Biochemist: The target is a DUF2750 domain-containing protein from Flavobacterium, possibly a single domain of it: MQTFKVGDCWSVKNVSESYILVTRIDDVGNNRVVHVSYWDNQEREVLHLPISIEKFISSVKNKIGEKKVPKENLEAILVWQEDLGGVWDIEINEIIDITFSTINFEDMDLDSADLQS

The starting design is a 63-residue minibinder: RRAFKISFMELLRRLRRRASRLLARIARRRDDDDDADVDIALFRAVLSMLENIRKRFRPVNNQ

Predicted starting complex, target first:
């Protein structure tokens, strides 16, 4: 059973040249969520992803360091709380795929590409 | 390749806003030529993405 804590930086199975930072852990009663942030070597950052503890454990590969959680990344968790956000119960690489697909779709709508042509 | 910094909740808000814009475009069109199929397809794609997110991004079961 792998252990982890706030401030841990982990590499992710099937996601190269990137890492996640554990920003908060909710493991009290029925509230079992690991909050993370994502960075890669292409200057792409996802400020906040709320992930089930089970899928966090199954998705991470190696602990690669520790760092202080930036204030902006903590503030993103508050927005999630206010919006009554959800929890991802799928592998982290799948979450990243969905996130990037959505971002790419938004960028392509700027009159530059037509998905139907 | 584009750099970005965004939370998933903000991305979800943007996706919802885009759905609203597409719906408004579709509602404004009158006796349209072939372009209506593109807007409808995009709208359906956005709704499909939102539904897929809704099913996998489950509520935290707390009161």
């Amino acid at each position: 059973m792998q252990t982890f804590k706030v401030g841990d930086c982990w590499s992710v199975k099937n996601v190269s040249e990137s890492y996640i930072l554990v920003t908060r852990i909710d493991d009290v009663g029925n509230n079992r969520v690991v909050h993370v942030s994502y960075w890669d070597n292409q200057e792409r950052e996802v400020l906040h992803l709320p992930i089930s503890i089970e899928k966090f454990i199954s998705s991470v590969k190696n602990k690669i360091g520790e760092k202080k959680v930036p204030k902006e990344n903590l503030e993103a968790i508050l927005v999630w709380q206010e919006d009554l956000g959800g929890v991802w119960d799928i592998e982290i690489n799948e979450i990243i795929d969905i996130t990037f697909s959505t971002i790419n779709f938004e960028d392509m709508d700027l009159d530059s590409a037509d998905l139907q042509s | 390749r584009r750099a970005f910094k965004i939370s998933f909740m903000e991305l979800l808000r943007r996706l919802r806003r885009r759905a609203s814009r597409l719906l408004a475009r579709i509602a404004r069109r009158r006796d349209d030529d072939d372009d209506a199929d593109v807007d409808i397809a995009l709208f359906r794609a956005v709704l499909s993405m939102l539904e897929n997110i809704r099913k996998r991004f489950r509520p935290v079961n707390n009161q």

Structural biologist: Every structure and every effect on binding discussed here is predicted by computation, not measured.

Biochemist: What happens when the binder takes the substitution V38R?

Structural biologist: The modelled interface is essentially unchanged, so the starting design stays as the baseline, the best so far. Position 38 lies in the binder's second helix, where neither valine nor the longer, charged arginine makes lasting contact with the target.

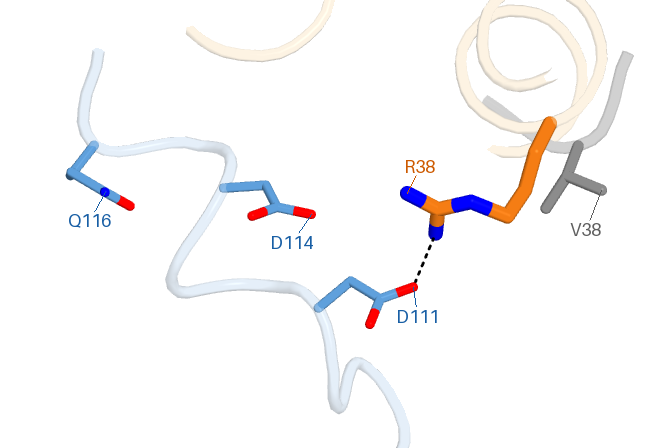
V38R near target D111, D114 and Q116, with the old side chain gray, the new one orange and target residues blue. Only one of the repeated predictions is pictured each time, with dashes for its possible hydrogen bonds; the text follows the consensus of the predictions, so the two can differ.

Biochemist: And I6V, in the binder's strand?

Structural biologist: Predicted binding is weaker, and isoleucine stays. Both residues form backbone hydrogen bonds with target E45 and L47, so the strand pairing survives. Elsewhere, binder R18 leaves target F105 while binder R14 meets target E106. Valine is one carbon shorter and may fill the space less well, though its own contacts don't show that.

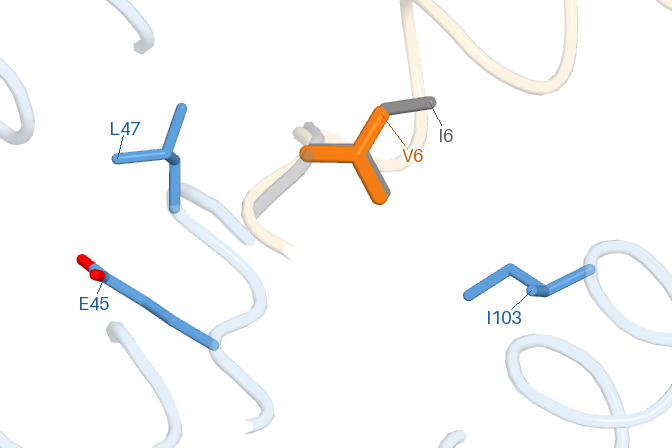
I6V with target E45, L47 and I103.

Biochemist: How does A41R+F57L+R58W fare?

Structural biologist: The modelled interface deteriorates sharply, and all three are dropped. In the loop after the second helix, binder F57 lies against target P50, G86, V87 and W88; leucine keeps only V87 and W88. Binder W58 retains the backbone bond to target V87 and spreads over N31, V33, S52 and D89, while position 41 stays off the target.

The binder also repositions, and its F8, L11 and V60 each lose a contact. Removing the broad ring at 57 is a plausible cause, but the substitutions cannot be separated.

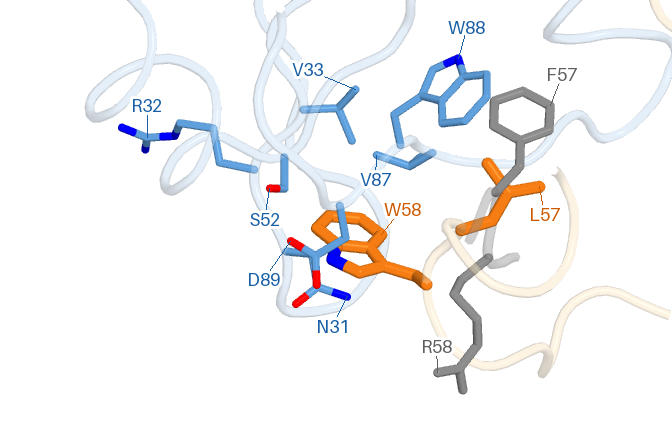
F57L and R58W with target N31, V33, S52, V87, W88 and D89.

Biochemist: What about N52Y, in the second helix?

Structural biologist: It is inferior by the score and is not kept. The asparagine only grazes target I98, whereas the tyrosine rests against it, a reasonable match of ring and hydrocarbon. But binder V60 loses target V87, so the local gain may come at a cost to the loop's fit.

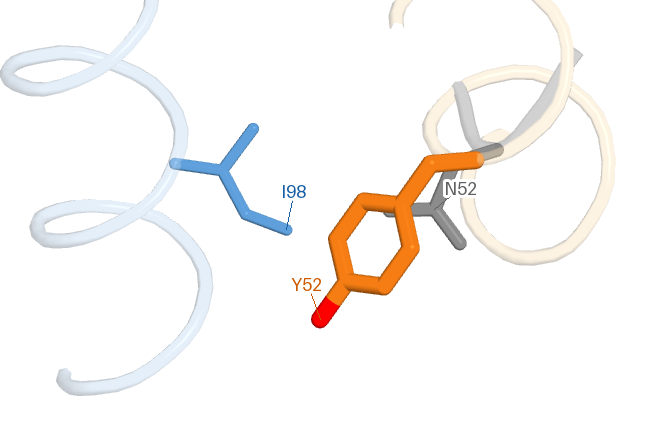
N52Y beside target I98.

Biochemist: What does V46W do in that helix?

Structural biologist: Predicted binding is much weaker, so valine remains. Binder V46 sits against target F105. Tryptophan keeps that contact and reaches target L110, but binder R18 loses its side-chain contact with target F105 and its salt bridge to D109. I infer that the bulky ring disturbs the arrangement around F105.

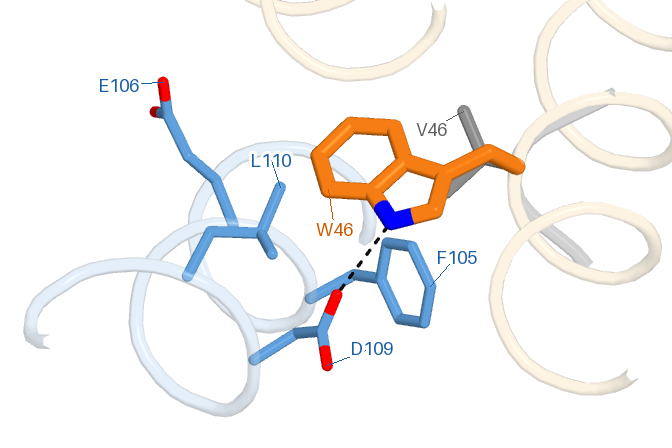
V46W with target F105, E106, D109 and L110.

Biochemist: And R1V+R2H+K5H, at the amino terminus?

Structural biologist: The modelled interface deteriorates, and the baseline holds. The two arginines only brush the target, and their replacements have no persistent contact. Binder K5, in the strand, forms a salt bridge with target E72. Histidine, shorter and mostly neutral, still touches target L47 and hydrogen-bonds to E45, but gives up that bridge.

Binder F4 also loses its backbone bond to target E43, although binder F8 gains one to H48 and binder V60 meets V28. Removing positive charge near an acidic surface may hurt, but no single substitution can be blamed.

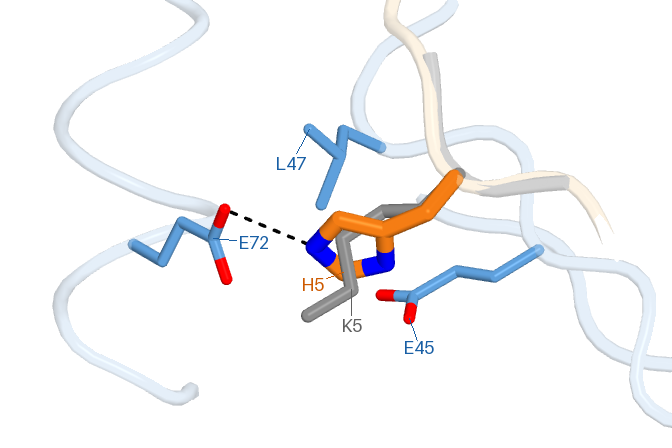
K5H with target E45, L47 and E72.

Biochemist: What comes of R56G, at the end of the second helix?

Structural biologist: The modelled interface improves, and this becomes the baseline. The arginine leans on target W88 and I90; glycine gives up those contacts and makes a backbone hydrogen bond with target D89. Binder F8 gains a backbone bond to target H48 and contact with L49, and binder R58 settles against target V87. Binder F8 and M9 let go of target T99 and G85, respectively.

Glycine has no side chain and tolerates unusual backbone angles, which probably lets this stretch lie closer to the target's loop.

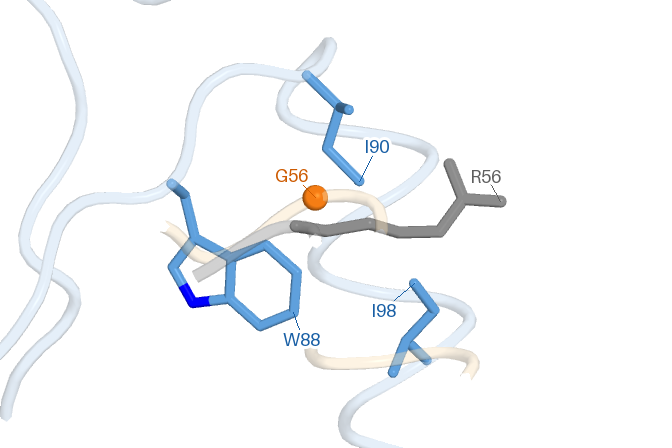
R56G with target W88, I90 and I98.

Biochemist: Does V38R behave differently on this baseline?

Structural biologist: No, the two are level by the score, and valine stays. Neither side chain engages the target, so the added charge has no stable partner there.

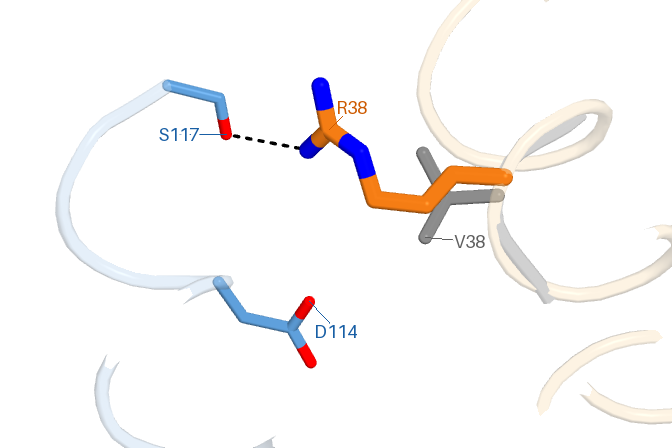
V38R near target D114 and S117.

Biochemist: What about A3L, just before the strand?

Structural biologist: Predicted binding is about the same, and it isn't adopted. Alanine touches target E43, while leucine lies against E106 and D107 instead. Binder R2 loses a salt bridge to target D107, and binder F4 loses its backbone bond to E43 and its side-chain contact with E45. The terminus seems able to trade one arrangement for another.

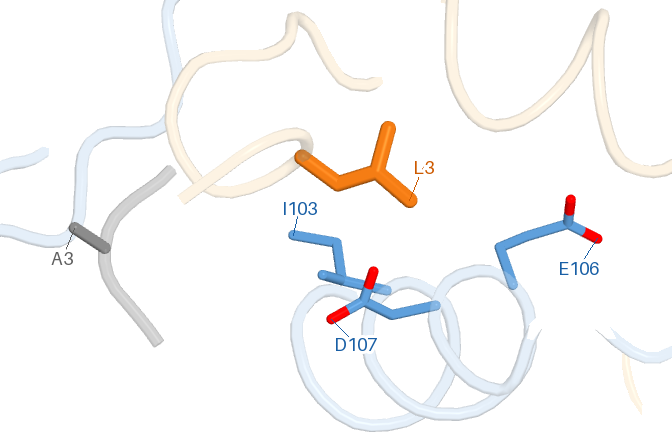
A3L, with the old binder laid onto the new pose, near target I103, E106 and D107.

Biochemist: How does V46W fare with glycine at 56?

Structural biologist: It is inferior by the score, so the baseline is unchanged. Both side chains touch target F105, and binder R14 and R18 even gain contacts with target E106. The contacts don't explain the decline.

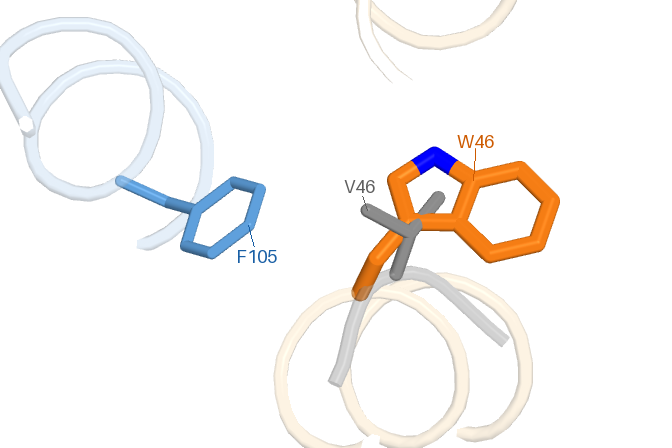
V46W against target F105.

Biochemist: And the charge reversal R2D?

Structural biologist: The modelled interface is no better or worse, and arginine stays. Its salt bridge to target D107 disappears, and the aspartate only skims target R44. An exposed ion pair on a terminal loop probably contributes little, since water competes for both charges.

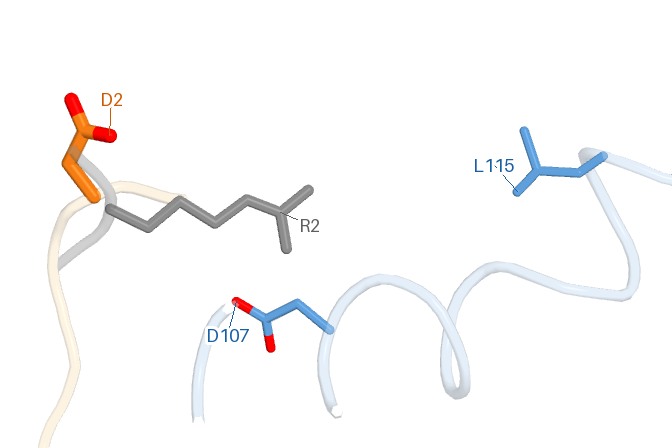
R2D near target D107 and L115.

Biochemist: What is the outcome of R2P+E10I+N61F?

Structural biologist: Predicted binding is stronger, and all three enter the baseline. In the first helix, binder E10 has no regular partner, whereas isoleucine meets target V79. In the closing loop, binder N61 hardly reaches target V28 and N31, whereas phenylalanine nestles against V28, W80, L84 and G85. Proline at 2 forfeits the salt bridge to target D107, and binder V60 loses target V28.

Covering nonpolar surface with nonpolar side chains is the likely benefit, though no substitution here is tested alone.

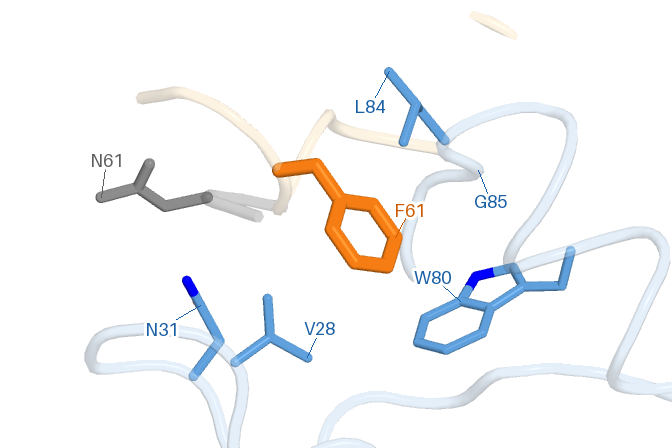
N61F with target V28, N31, W80, L84 and G85.

Biochemist: What does V60I do next door?

Structural biologist: The modelled interface holds steady, and valine is retained. Binder V60 touches target N31, G86 and V87; isoleucine keeps these and adds V28 and W80. Binder F61 already covers both, which may be why the extra reach brings no gain.

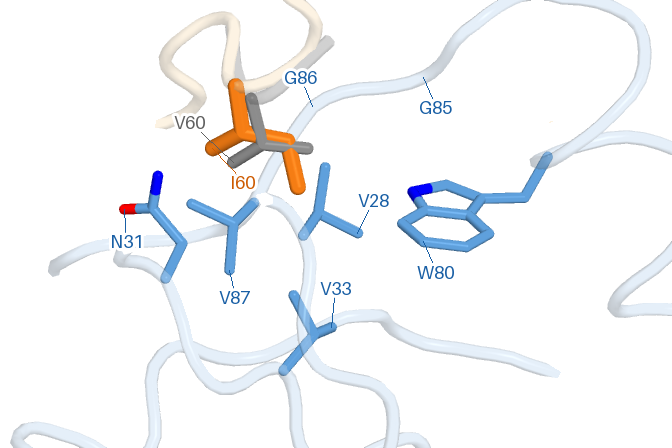
V60I with target V28, N31, W80, G86 and V87.

Biochemist: And in combination, as V38R+N52E+V60I?

Structural biologist: That ties with the baseline by the score, so nothing is carried forward. Binder I60 makes the same added contacts. Binder R38 only flicks past target D114, and glutamate at 52 stays as marginal to target I98 as asparagine. Neither new charge finds a firm partner.

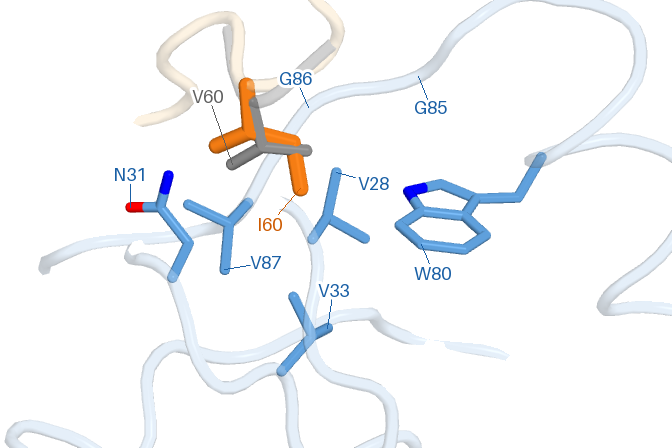
V60I in the combined variant, with target V28, N31, W80, G86 and V87.

Biochemist: How about R1A+F4L+I53T?

Structural biologist: Predicted binding is far weaker, and the set is discarded. Alanine at 1 loses the arginine's hydrogen bond to target N104. In the strand, leucine at 4 keeps the backbone bonds to target E43 and E45 and still touches R44, F100 and I103, but no longer lies against E45. In the second helix, threonine at 53 still meets target W88. Binder A3 swaps its contact with target E43 for a backbone bond, and binder V60 regains V28.

Most contacts survive, so their quality may matter: leucine lacks the flat ring, and threonine is smaller and more polar than isoleucine. Which loss dominates is unresolved.

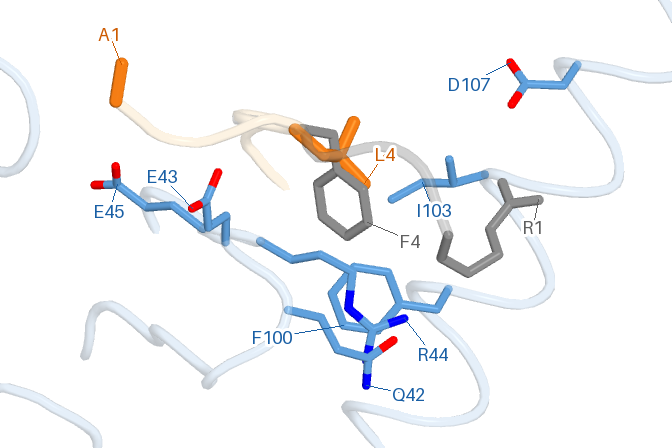
F4L and R1A with target E43, R44, E45, F100 and I103.

Biochemist: What does D39W bring to the second helix?

Structural biologist: Predicted binding is effectively unchanged, and aspartate stays. Neither residue holds any contact with the target, so the large ring has no target surface to cover.

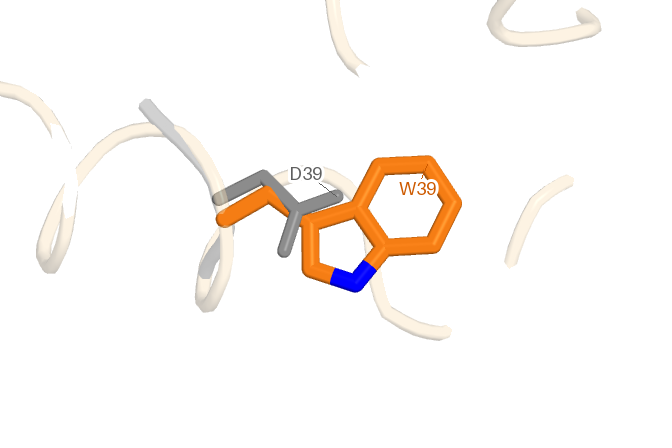
D39W, with no target residue close enough to be drawn.

Biochemist: And V38R alone on the present baseline?

Structural biologist: Again the modelled interface is comparable, and valine remains. The arginine just brushes target S112, consistent with a position outside the working interface.

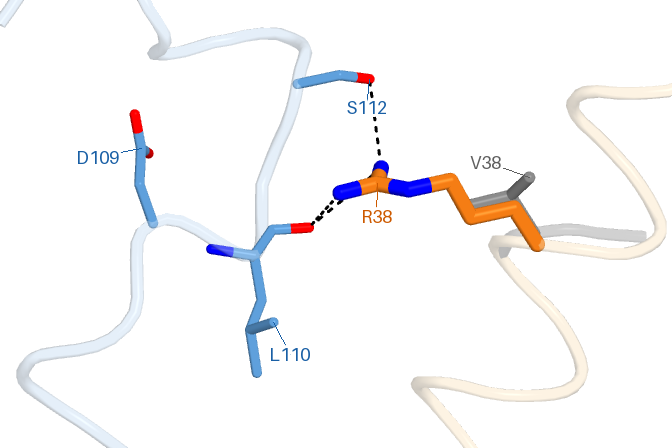
V38R near target D109, L110 and S112.

Biochemist: What about V46W on this baseline?

Structural biologist: The modelled interface deteriorates, and the substitution is dropped. Tryptophan touches target F105 as valine does, but binder L15 loses its contact with that ring, while binder V60 picks up target V28. Tryptophan is inferior on each baseline tried, which suggests it is too bulky here, although the contacts lost are not consistent.

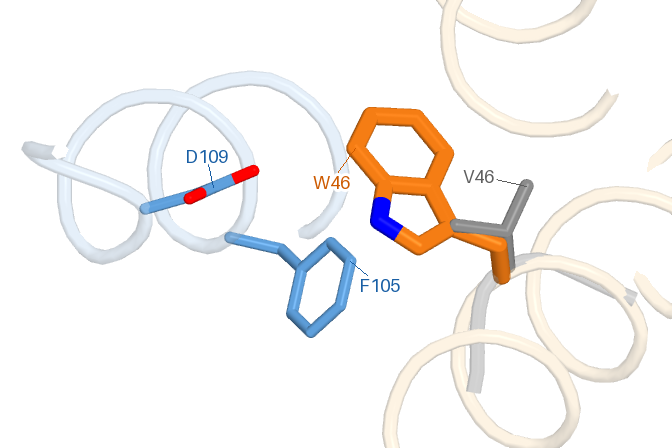
V46W with target F105 and D109.

Biochemist: What happens with S7L+M9Y+G56I?

Structural biologist: It is far inferior by the score, and the baseline stands. The prediction cannot place this binder reliably, so its new contacts are unknown. In the baseline, binder S7, just after the strand, lightly touches target L47, H48 and A76. Binder M9, in the first helix, rests on target V79 and W80, and binder G56 bonds to D89 through the backbone. All three replacements are larger, so crowding or lost backbone freedom could be responsible, but none is isolated.

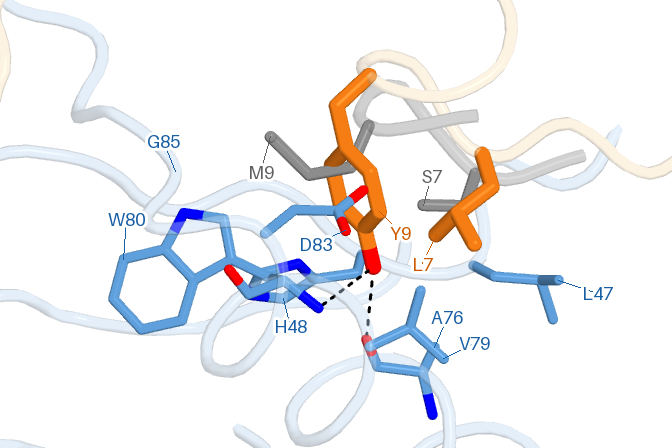
M9Y and S7L with target L47, H48, A76, V79, W80 and D83.

Biochemist: Which design comes out best overall?

Structural biologist: The one carrying R2P+E10I+R56G+N61F, which is superior to the start by the score and has a confidently predicted interface: RPAFKISFMILLRRLRRRASRLLARIARRRDDDDDADVDIALFRAVLSMLENIRKGFRPVFNQ

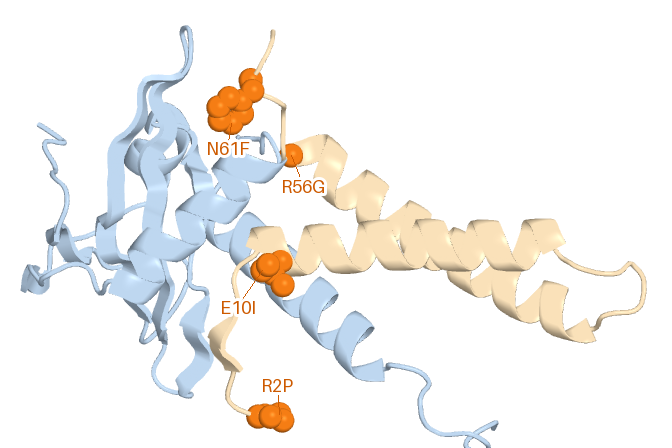
The whole final complex, with the target pale blue, the binder pale orange and side chains that differ from the start as orange spheres.

Biochemist: So what does this target want from a binder?

Structural biologist: The predictions favor backbone pairing flanked by well-fitted nonpolar side chains. Binder F4, I6 and F8 hydrogen-bond along target E43, E45, L47 and H48, with isoleucine preferred over valine at 6. Binder F4 also covers target F100 and I103, and binder K5 supplies a positive charge for target E72.

On the binder's helices, L11, L15, A45, V46 and M49 form a nonpolar surface for target T102, I103 and F105, with a compact residue preferred at 46. Binder M9 and I10 cover target V79, and binder R13 pairs with acidic E82 and D83. Target W88 is met by binder F8, I53 and F57.

Glycine at 56 has the clearest support, improving the modelled interface by itself. Beyond it, binder R58 bonds to the backbone of target V87 and forms a salt bridge with D89, while aromatic F61 covers target V28, W80 and L84. The evidence for I10 and F61, and for keeping F4, K5, M9, I53 and F57, comes from contacts and combined substitutions, so it is less certain.

The predictions argue against tryptophan at 46 and tyrosine at 52, and suggest caution in shrinking the aromatic anchors or enlarging 7, 9 and 56 together. The single substitutions at 2, 3, 38, 39 and 60 make little difference. Extra bulk or extra contacts alone do not make predicted binding stronger.